# Substitutions in a nanobody against a DUF2294 protein

The target is a DUF2294 domain-containing protein from Actinomycetota.

Target sequence: MAIADGPLDGEALLSAITDAMIGLHERYYHRPPVTAKCQLMGDDLLACVLGSVYTDVEKTLIEIERAPIVQDNRNAFQRAMEGRFISAVETLSGRAVVLFISSHNIGPDLEVELFFFADPP

Starting nanobody, numbered sequentially rather than by an antibody scheme: QVQLQESGGGLVQAGSSLRLACAATGSISSNSDLGWYRQAPGKQRGMVAIILAEGIAVYADSVKGRFTISRDNAKNTVYLQMNSLKPEDTATYYCHATSNYYYGGLRSSTWYWGQGTQVTVSS

Computed backbone of the complex, before any changes:
């Protein structure tokens, strides 16, 4: 049998991180993103794009033209939870994360999480 | 000081089940990520399953649908239920814990490993 369980890297790592991002969003926002994709750019930048992330309450606030409240809430929540997002990525990759950047957009409904690793492979 | 002790390994026939347990002692908390890695001779140590502090389980593709990781925080124990075992699952299985700390931009990550337990699956 070919080695199926070597170091967690490449597509296996991306799949694991994608699953973790979905689960963390469901745990903390009580709603998983509808789409999720992670990609490693070069040796040291992990980019995760999550789509359709807003809860029903947030969608209602956007519909009644109160989007800045949603943006402020997401920004505050992401700052509060960034340690867990970073820790999950470090646990799964075995690599230290030296910078985390998170951004979200009202239309289209997308969230971007960027993780910069300390040590290239 | 954290110590991890695995148990439940052994020799079984293909198609059988085993349940591994790993008891943690010392300063491990419910905020730690726990997991199982395995290493066959001549191979690199590879992730099998990780359960995050939040209870989110992540699996290597080769074990999805066959293995289930779980944790009992009251007993500081992580389990790996291994069903439908294949000869390719033969390896030393290592318990893993990551103690992560993040506060005010400061981060500390400590990784702990058990001594390993042998699982051998005969055809």
């Amino acid at each position: 049998m070919a080695i199926a369980d070597g170091p967690l890297d490449g597509e296996a790592l991306l799949s694991a991180i994608t699953d973790a991002m979905i689960g963390l969003h469901e745990r903390y926002y009580h709603r998983p993103p509808v789409t999720a994709k992670c990609q490693l750019m070069g040796d040291d930048l992990l980019a995760c794009v999550l789509g359709s992330v807003y809860t029903d309450v947030e969608k209602t606030l956007i519909e009644i033209e109160r989007a800045p409240i949603v943006q402020d809430n997401r920004n505050a929540f992401q700052r509060a939870m960034e340690g867990r997002f970073i820790s999950a990525v470090e646990t799964l990759s075995g690599r230290a994360v030296v910078l985390f950047i998170s951004s979200h957009n009202i239309g289209p409904d997308l969230e971007v999480e960027l993780f910069f690793f300390a040590d290239p492979p | 000081q954290v110590q991890l002790q695995e148990s439940g390994g052994g020799l079984v026939q293909a198609g059988s089940s085993l349940r591994l347990a790993c008891a943690a002692t010392g300063s491990i908390s419910s905020n730690s990520d726990l997991g199982w890695y395995r290493q066959a001779p001549g191979k690199q140590r590879g992730m099998v399953a990780i359960i995050l502090a939040e209870g989110i389980a992540v699996y290597a593709d080769s074990v999805k649908g066959r293995f289930t990781i779980s944790r009992d925080n009251a007993k500081n124990t992580v389990y790996l239920q291994m069903n439908s075992l294949k000869p390719e699952d033969t390896a030393t299985y290592y318990c893993h814990a990551t103690s992560n700390y993040y506060y005010g931009g400061l981060r500390s990550s400590t990784w702990y490993w058990g001594q390993g337990t042998q699982v051998t699956v005969s055809s």

All the structures and outcomes here are computed predictions, and none comes from an experiment.

## Step 1: L52V and Y102R

We begin with L52V in the binder's CDR2 and Y102R in its CDR3, and the pair ranks far lower than the starting design. In that design, L52 rests against the target's A88, while Y102 lies along the target's E82 and G83 and hydrogen-bonds to E82.

The variant has no reliable predicted placement on the target, so we cannot inspect new contacts. Valine shortens one side chain and arginine replaces an aromatic ring with a flexible charge, and either could be responsible. The starting design remains the running best.

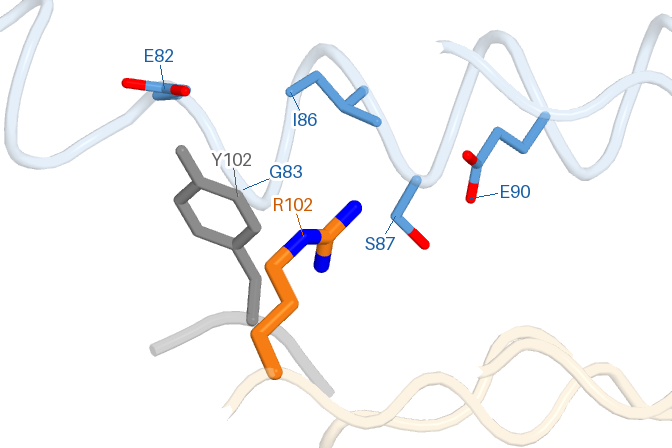
Y102R is shown near the target's E82, G83, I86, S87 and E90, with the old side chain in gray, the new one in orange and target residues in blue. Throughout, dashed lines are the polar contacts of just the one model drawn; the text goes by what most predictions agree on, which may be fewer bonds.

## Step 2: W111F

Next comes W111F in CDR3, which ranks about level with the running best. The tryptophan lies against G94 in a target loop, whereas the smaller phenylalanine only grazes the target's E90. Giving up the G94 contact seems to cost little, but nothing is gained, so W111 stays.

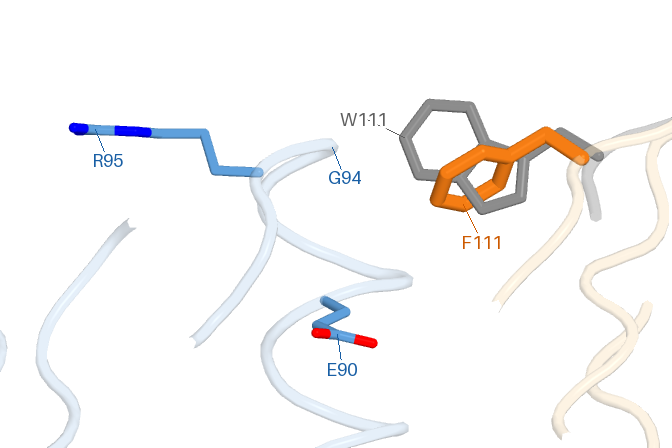
W111F is shown with the target's E90, G94 and R95.

## Step 3: D33S and V58E

With D33S in CDR1 and V58E in CDR2, the design is expected to be a much weaker binder. The binder's D33 touches and hydrogen-bonds to the target's T91, and its V58 sits against the target's A16 and L92.

The prediction no longer settles on a binding position. Glutamate puts a charge against a nonpolar patch, and serine removes the charge and some of the reach at position 33. Both are plausible costs, and we keep neither substitution.

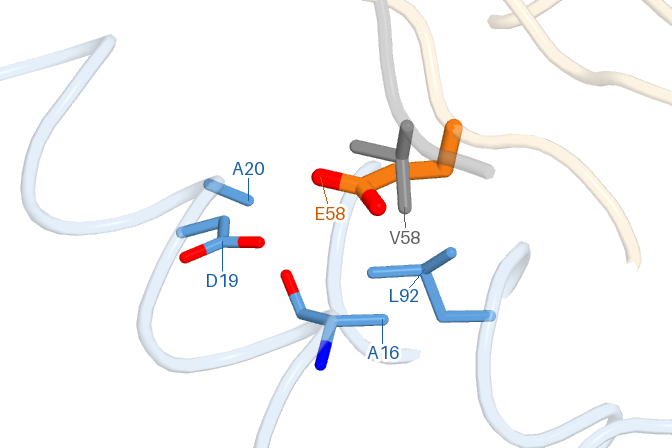
V58E is shown with the target's A16, D19, A20 and L92.

## Step 4: D33L and T98I

Combining D33L with T98I in CDR3 is expected to hurt badly. Both original residues face the target's T91, D33 with a hydrogen bond and T98 with only a glancing contact.

Neither new side chain can form a hydrogen bond, and the variant cannot be placed with confidence. This part of the target may need polar partners, although the pairing hides which change matters more. The running best is unchanged.

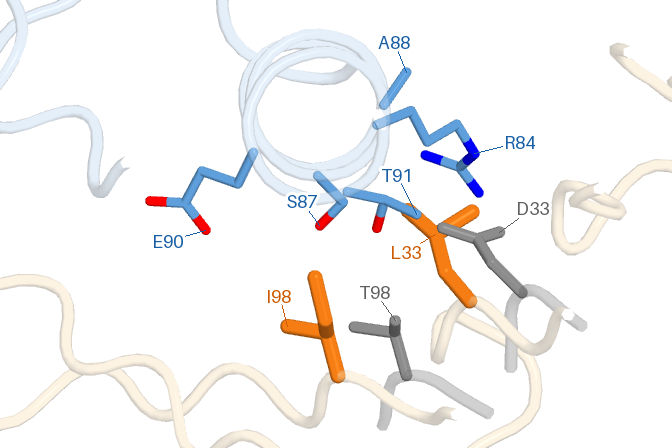
D33L and T98I are shown with the target's R84, S87, A88, E90 and T91.

## Step 5: L52D

On its own, L52D ranks far lower than the running best. Leucine gives the target's A88, a small nonpolar residue on a helix, a nonpolar partner. With aspartate there, no dependable complex emerges. A likely reason is that a carboxylate must shed water to sit against an alanine, which offers it little in return. We keep L52.

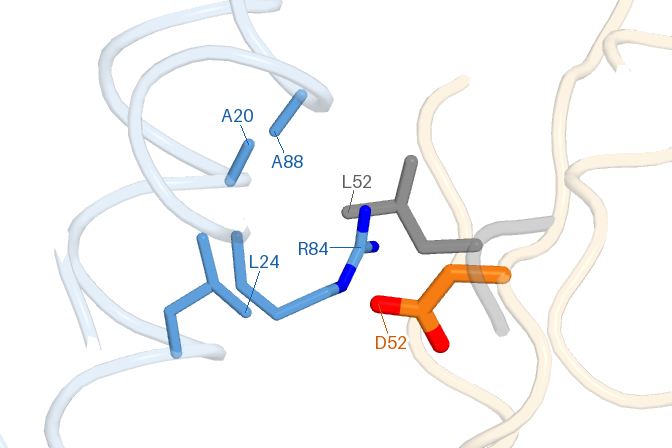
L52D, laid onto the earlier design's pose, is shown with the target's A20, L24, R84 and A88.

## Step 6: V58I

The substitution V58I is expected to make a stronger binder. Valine touches the target's A16 and L92. Isoleucine keeps those contacts and also reaches D19 and A20, along the same helix as A16.

The extra carbon seems to fill available space while preserving valine's branching near the backbone. This design becomes the running best, and I58 is carried forward.

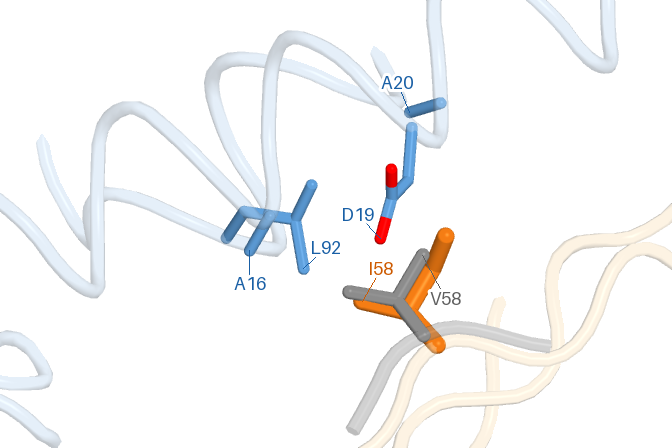
V58I is shown with the target's A16, D19, A20 and L92.

## Step 7: D33T

Now we make D33T alone, and it is expected to hurt severely. In the current running best, D33 forms a salt bridge with the target's R84 in addition to its contact and hydrogen bond with T91.

Threonine can hydrogen-bond, but it has no charge to offer arginine, and the variant's position on the target becomes uncertain. This step isolates position 33, and it suggests that polarity alone cannot replace the carboxylate. D33 stays.

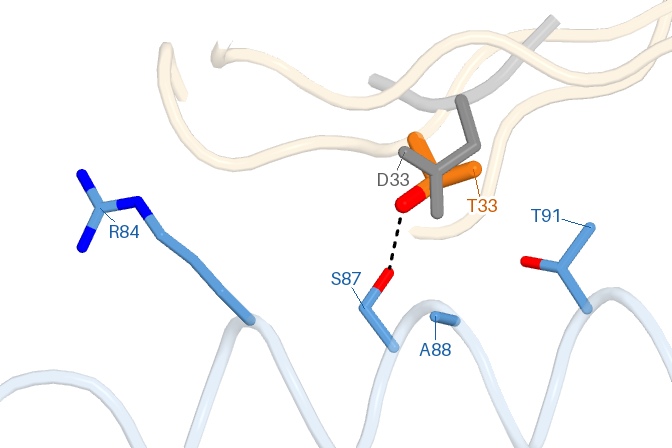
D33T is shown with the target's R84, S87, A88 and T91.

## Step 8: D33S and I58L

The pair D33S and I58L ranks far below the running best. Serine still touches the target's T91 but loses both the hydrogen bond to it and the salt bridge to R84. Leucine retains the target's D19, A20 and L92 but lets go of A16.

The whole binder also shifts, so that its framework M47 leaves the target's L8 and its W113 meets the target's A4. The lost polar bonds fit what we see with D33T, though leucine's different branching may contribute too. Both substitutions are dropped.

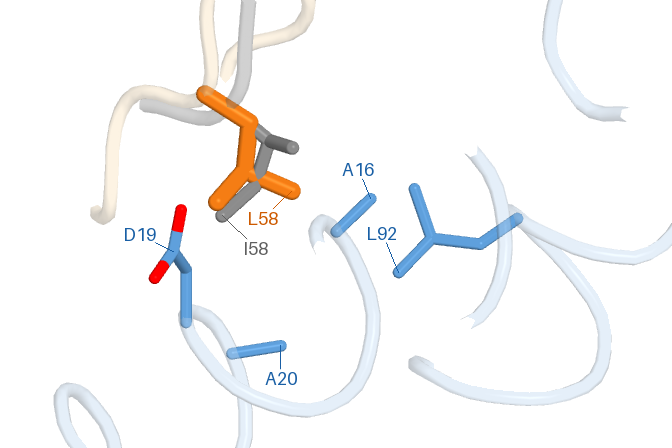
I58L is shown with the target's A16, D19, A20 and L92.

## Step 9: L52P

With L52P, we get a design that is expected to be a far weaker binder. It has no trustworthy predicted complex in which to look for leucine's contact with the target's A88.

Proline is nonpolar, but its ring folds back onto the backbone, so it reaches less far and may distort CDR2. Shape therefore appears to matter here along with nonpolar character. The running best keeps its leucine.

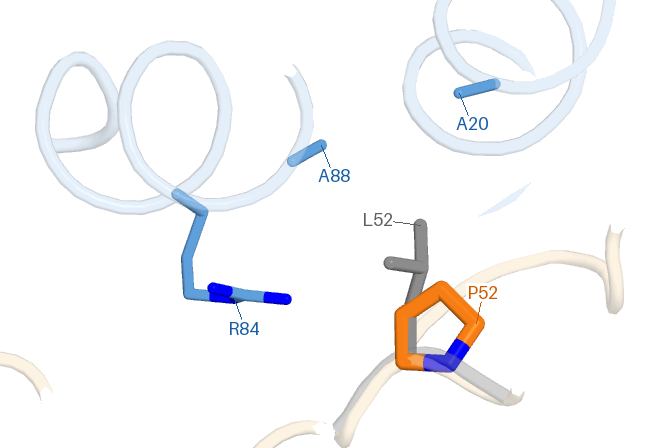
L52P, laid onto the earlier design's pose, is shown with the target's A20, R84 and A88.

## Step 10: D33L and Y102D

Together, D33L and Y102D rank much lower. Leucine cannot reproduce the polar bonds from D33 to the target's R84 and T91. Aspartate removes the ring of Y102, which in the running best lies against the target's G83 and hydrogen-bonds to the G83 backbone and to S87.

The way this variant would bind is left unresolved. Losing D33 could be enough to explain that, so we learn little about position 102. Neither change is kept.

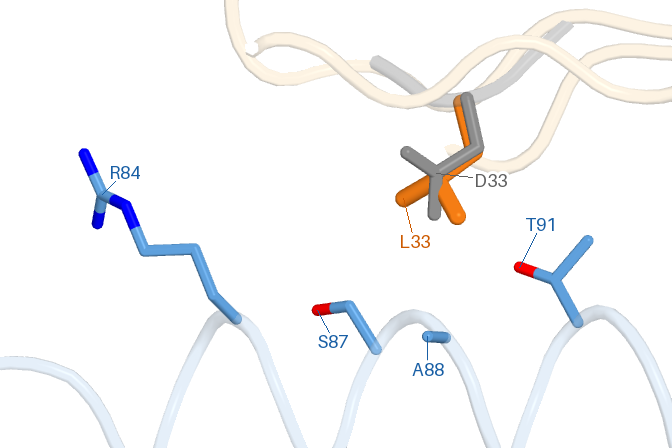
D33L is shown with the target's R84, S87, A88 and T91.

## Step 11: I50P and I56L

Two CDR2 substitutions, I50P and I56L, are expected to hurt when made together. I50 covers the target's T91 and L92, while proline touches only L92. I56 meets the target's G23 and L24, while leucine touches only G23.

The binder's L52 picks up a contact with L24, apparently without making up the difference. Thinner coverage of both helices is a reasonable explanation, but we cannot divide the blame. The running best stands.

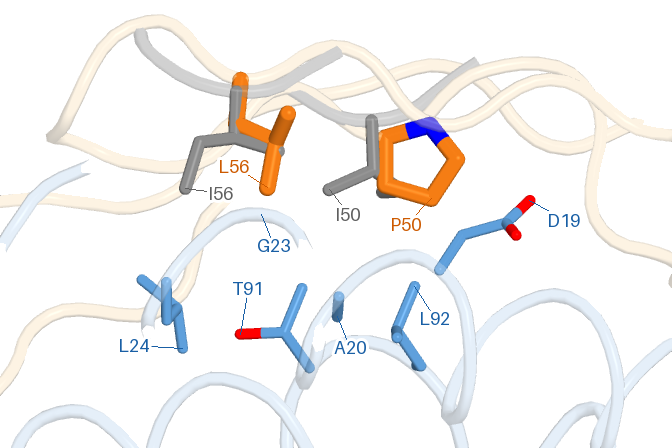
I56L and I50P are shown with the target's D19, A20, G23, L24, T91 and L92.

## Step 12: E54L and N100Q

A design with E54L in CDR2 and N100Q in CDR3 is expected to be a weaker binder. E54 nestles among the target's L24, R27, Y28 and R84, with a hydrogen bond to Y28 and a salt bridge to R84. Leucine still touches Y28 and R84 and has a backbone hydrogen bond with R27, but it loses both side-chain bonds. Glutamine at 100 touches the target's S87 without the hydrogen bond that asparagine makes.

Elsewhere, the binder's N31 gains a hydrogen bond to R84 and its D33 gains one to S87, but D33 loses its R84 salt bridge and Y102 no longer lies against the target's G83. R84 is thus left without either acidic partner, which may account for the decline. We discard the pair.

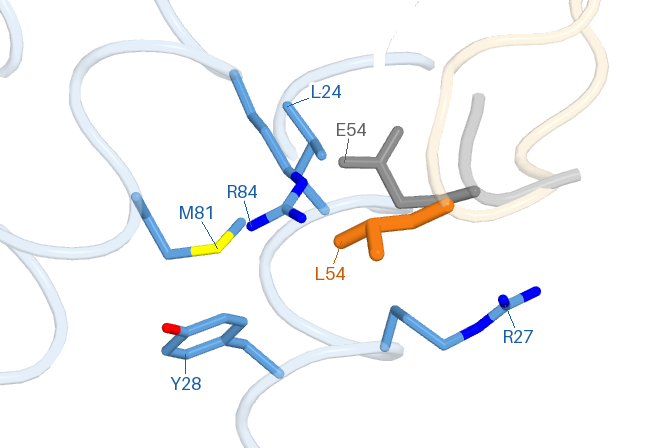
E54L is shown with the target's L24, R27, Y28, M81 and R84.

## Step 13: D33A and I50D

We turn to D33A with I50D, a combination that ranks far lower. Alanine removes the carboxylate that engages the target's R84 and T91. Aspartate introduces a charge where isoleucine covers the target's T91 and L92.

No convincing binding arrangement is predicted. An acid at position 50 apparently does not stand in for the one at 33, and it may carry its own penalty beside L92. Both original residues stay.

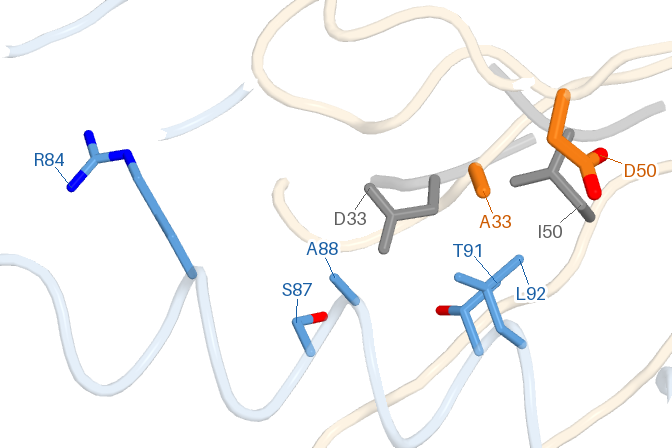
D33A and I50D are shown with the target's R84, S87, A88, T91 and L92.

## Step 14: L52N

By itself, L52N is expected to hurt a great deal. Asparagine is branched much like leucine, but it presents a polar amide where leucine meets the target's A88, and the predicted placement is unreliable.

Because asparagine is neutral, charge alone cannot explain the results at this position. Taken with aspartate and proline, it points to a need for a nonpolar side chain with leucine's reach. We retain L52.

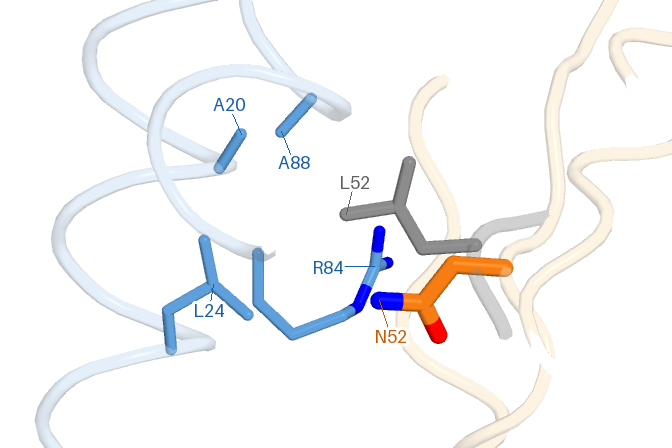
L52N, laid onto the earlier design's pose, is shown with the target's A20, L24, R84 and A88.

## Step 15: D33F and T98Y

Introducing the aromatic pair D33F and T98Y gives what is expected to be a much weaker binder. Phenylalanine gives up the bonds from D33 to the target's R84 and T91, and tyrosine puts a large ring where T98 just brushes T91.

We again have no credible complex to examine. Crowding is possible, but every design lacking D33 has fared poorly, so this says little about tyrosine at 98 alone. The running best does not change.

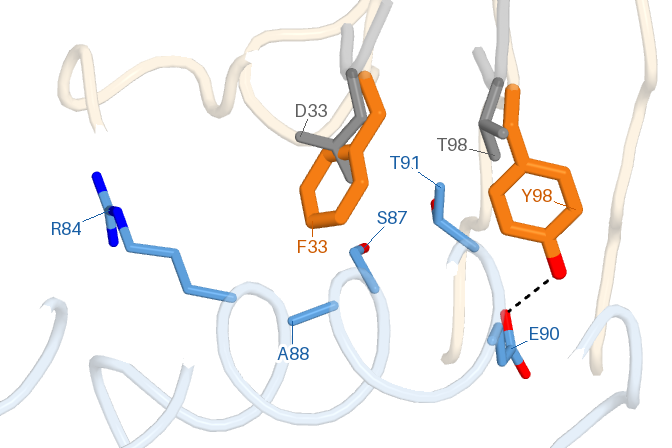
D33F and T98Y are shown with the target's R84, S87, A88, E90 and T91.

## Step 16: T98K

The single substitution T98K ranks higher than the running best. Where threonine hardly reaches the target's T91, lysine lies along E90 and T91, forms a salt bridge with E90 and hydrogen-bonds to S87. Nearby, the binder's D33 gains a hydrogen bond to S87, and its W111 gains contact with T91.

Lysine's long chain and charged tip seem well suited to this polar, acidic stretch of helix. We carry K98 forward in the new running best.

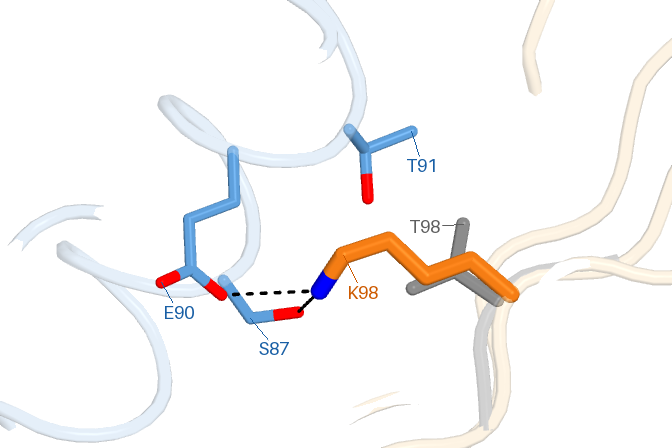
T98K is shown with the target's S87, E90 and T91.

## Step 17: N31D and I56V

Pairing N31D in CDR1 with I56V in CDR2 is expected to help. N31 only skims the target's R84, whereas aspartate forms a salt bridge with it. Valine preserves isoleucine's contacts with the target's G23 and L24, and the binder's L52 now reaches L24 too. Meanwhile, Y102 loses its contact and hydrogen bond with the target's G83.

The added salt bridge is an attractive explanation, but neither substitution is tested alone, so the credit belongs to the pair. Both enter the running best.

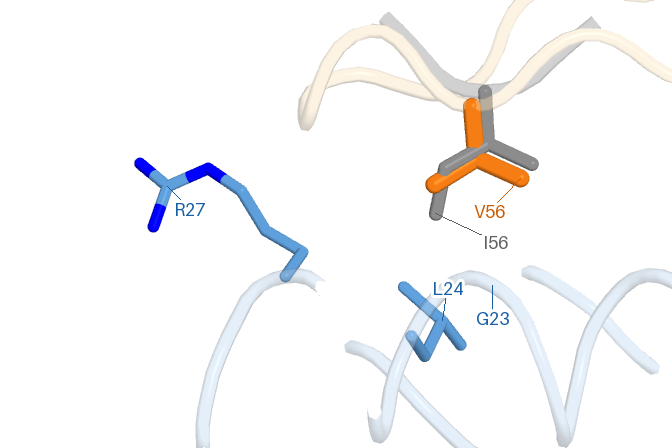
I56V is shown with the target's G23, L24 and R27.

## The resulting design

The best design overall carries N31D, I56V, V58I and T98K. It ranks far higher than the start, and its interface is predicted with confidence.

Final sequence: QVQLQESGGGLVQAGSSLRLACAATGSISSDSDLGWYRQAPGKQRGMVAIILAEGVAIYADSVKGRFTISRDNAKNTVYLQMNSLKPEDTATYYCHAKSNYYYGGLRSSTWYWGQGTQVTVSS

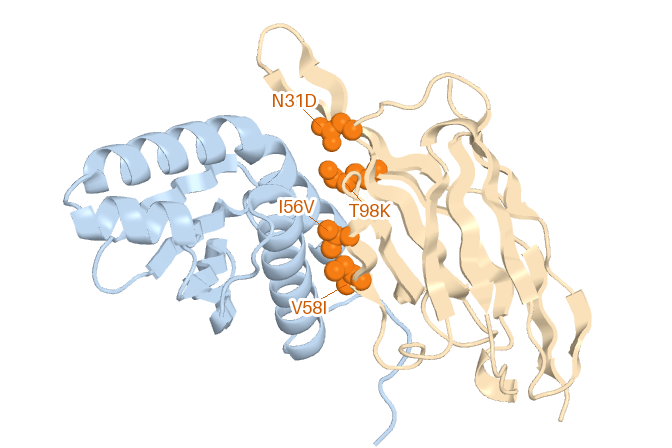
The whole final complex is shown with the target in pale blue, the binder in pale orange and the side chains that differ from the start as orange spheres.

## What this target wants from a binder

The predictions favor a nonpolar CDR2 surface across the target's helices. The binder's I50 covers T91 and L92, L52 meets L24 and A88, and valine or isoleucine at 56 meets G23 and L24. At 58, isoleucine is preferred to valine and spans the target's A16, D19, A20 and L92.

Beside that surface, they favor complementary charges. The binder's D31, D33 and E54 surround the target's R84, with D33 also hydrogen-bonding to S87 and T91, and E54 to Y28. The binder's K98 and R107 pair with the target's E90, and N100 hydrogen-bonds to S87. Position 111 accepts either tryptophan or phenylalanine. In the framework, R38 and K64 form salt bridges with the target's D5 and D19, while Q44 and M47 touch its P7 and L8, though no step tests these.

The clearest things to avoid are replacing D33 and putting a polar residue or proline at 52. The predictions also disfavor acids at 50 or 58, proline at 50 and the loss of E54, but that evidence comes only from paired substitutions and is less certain.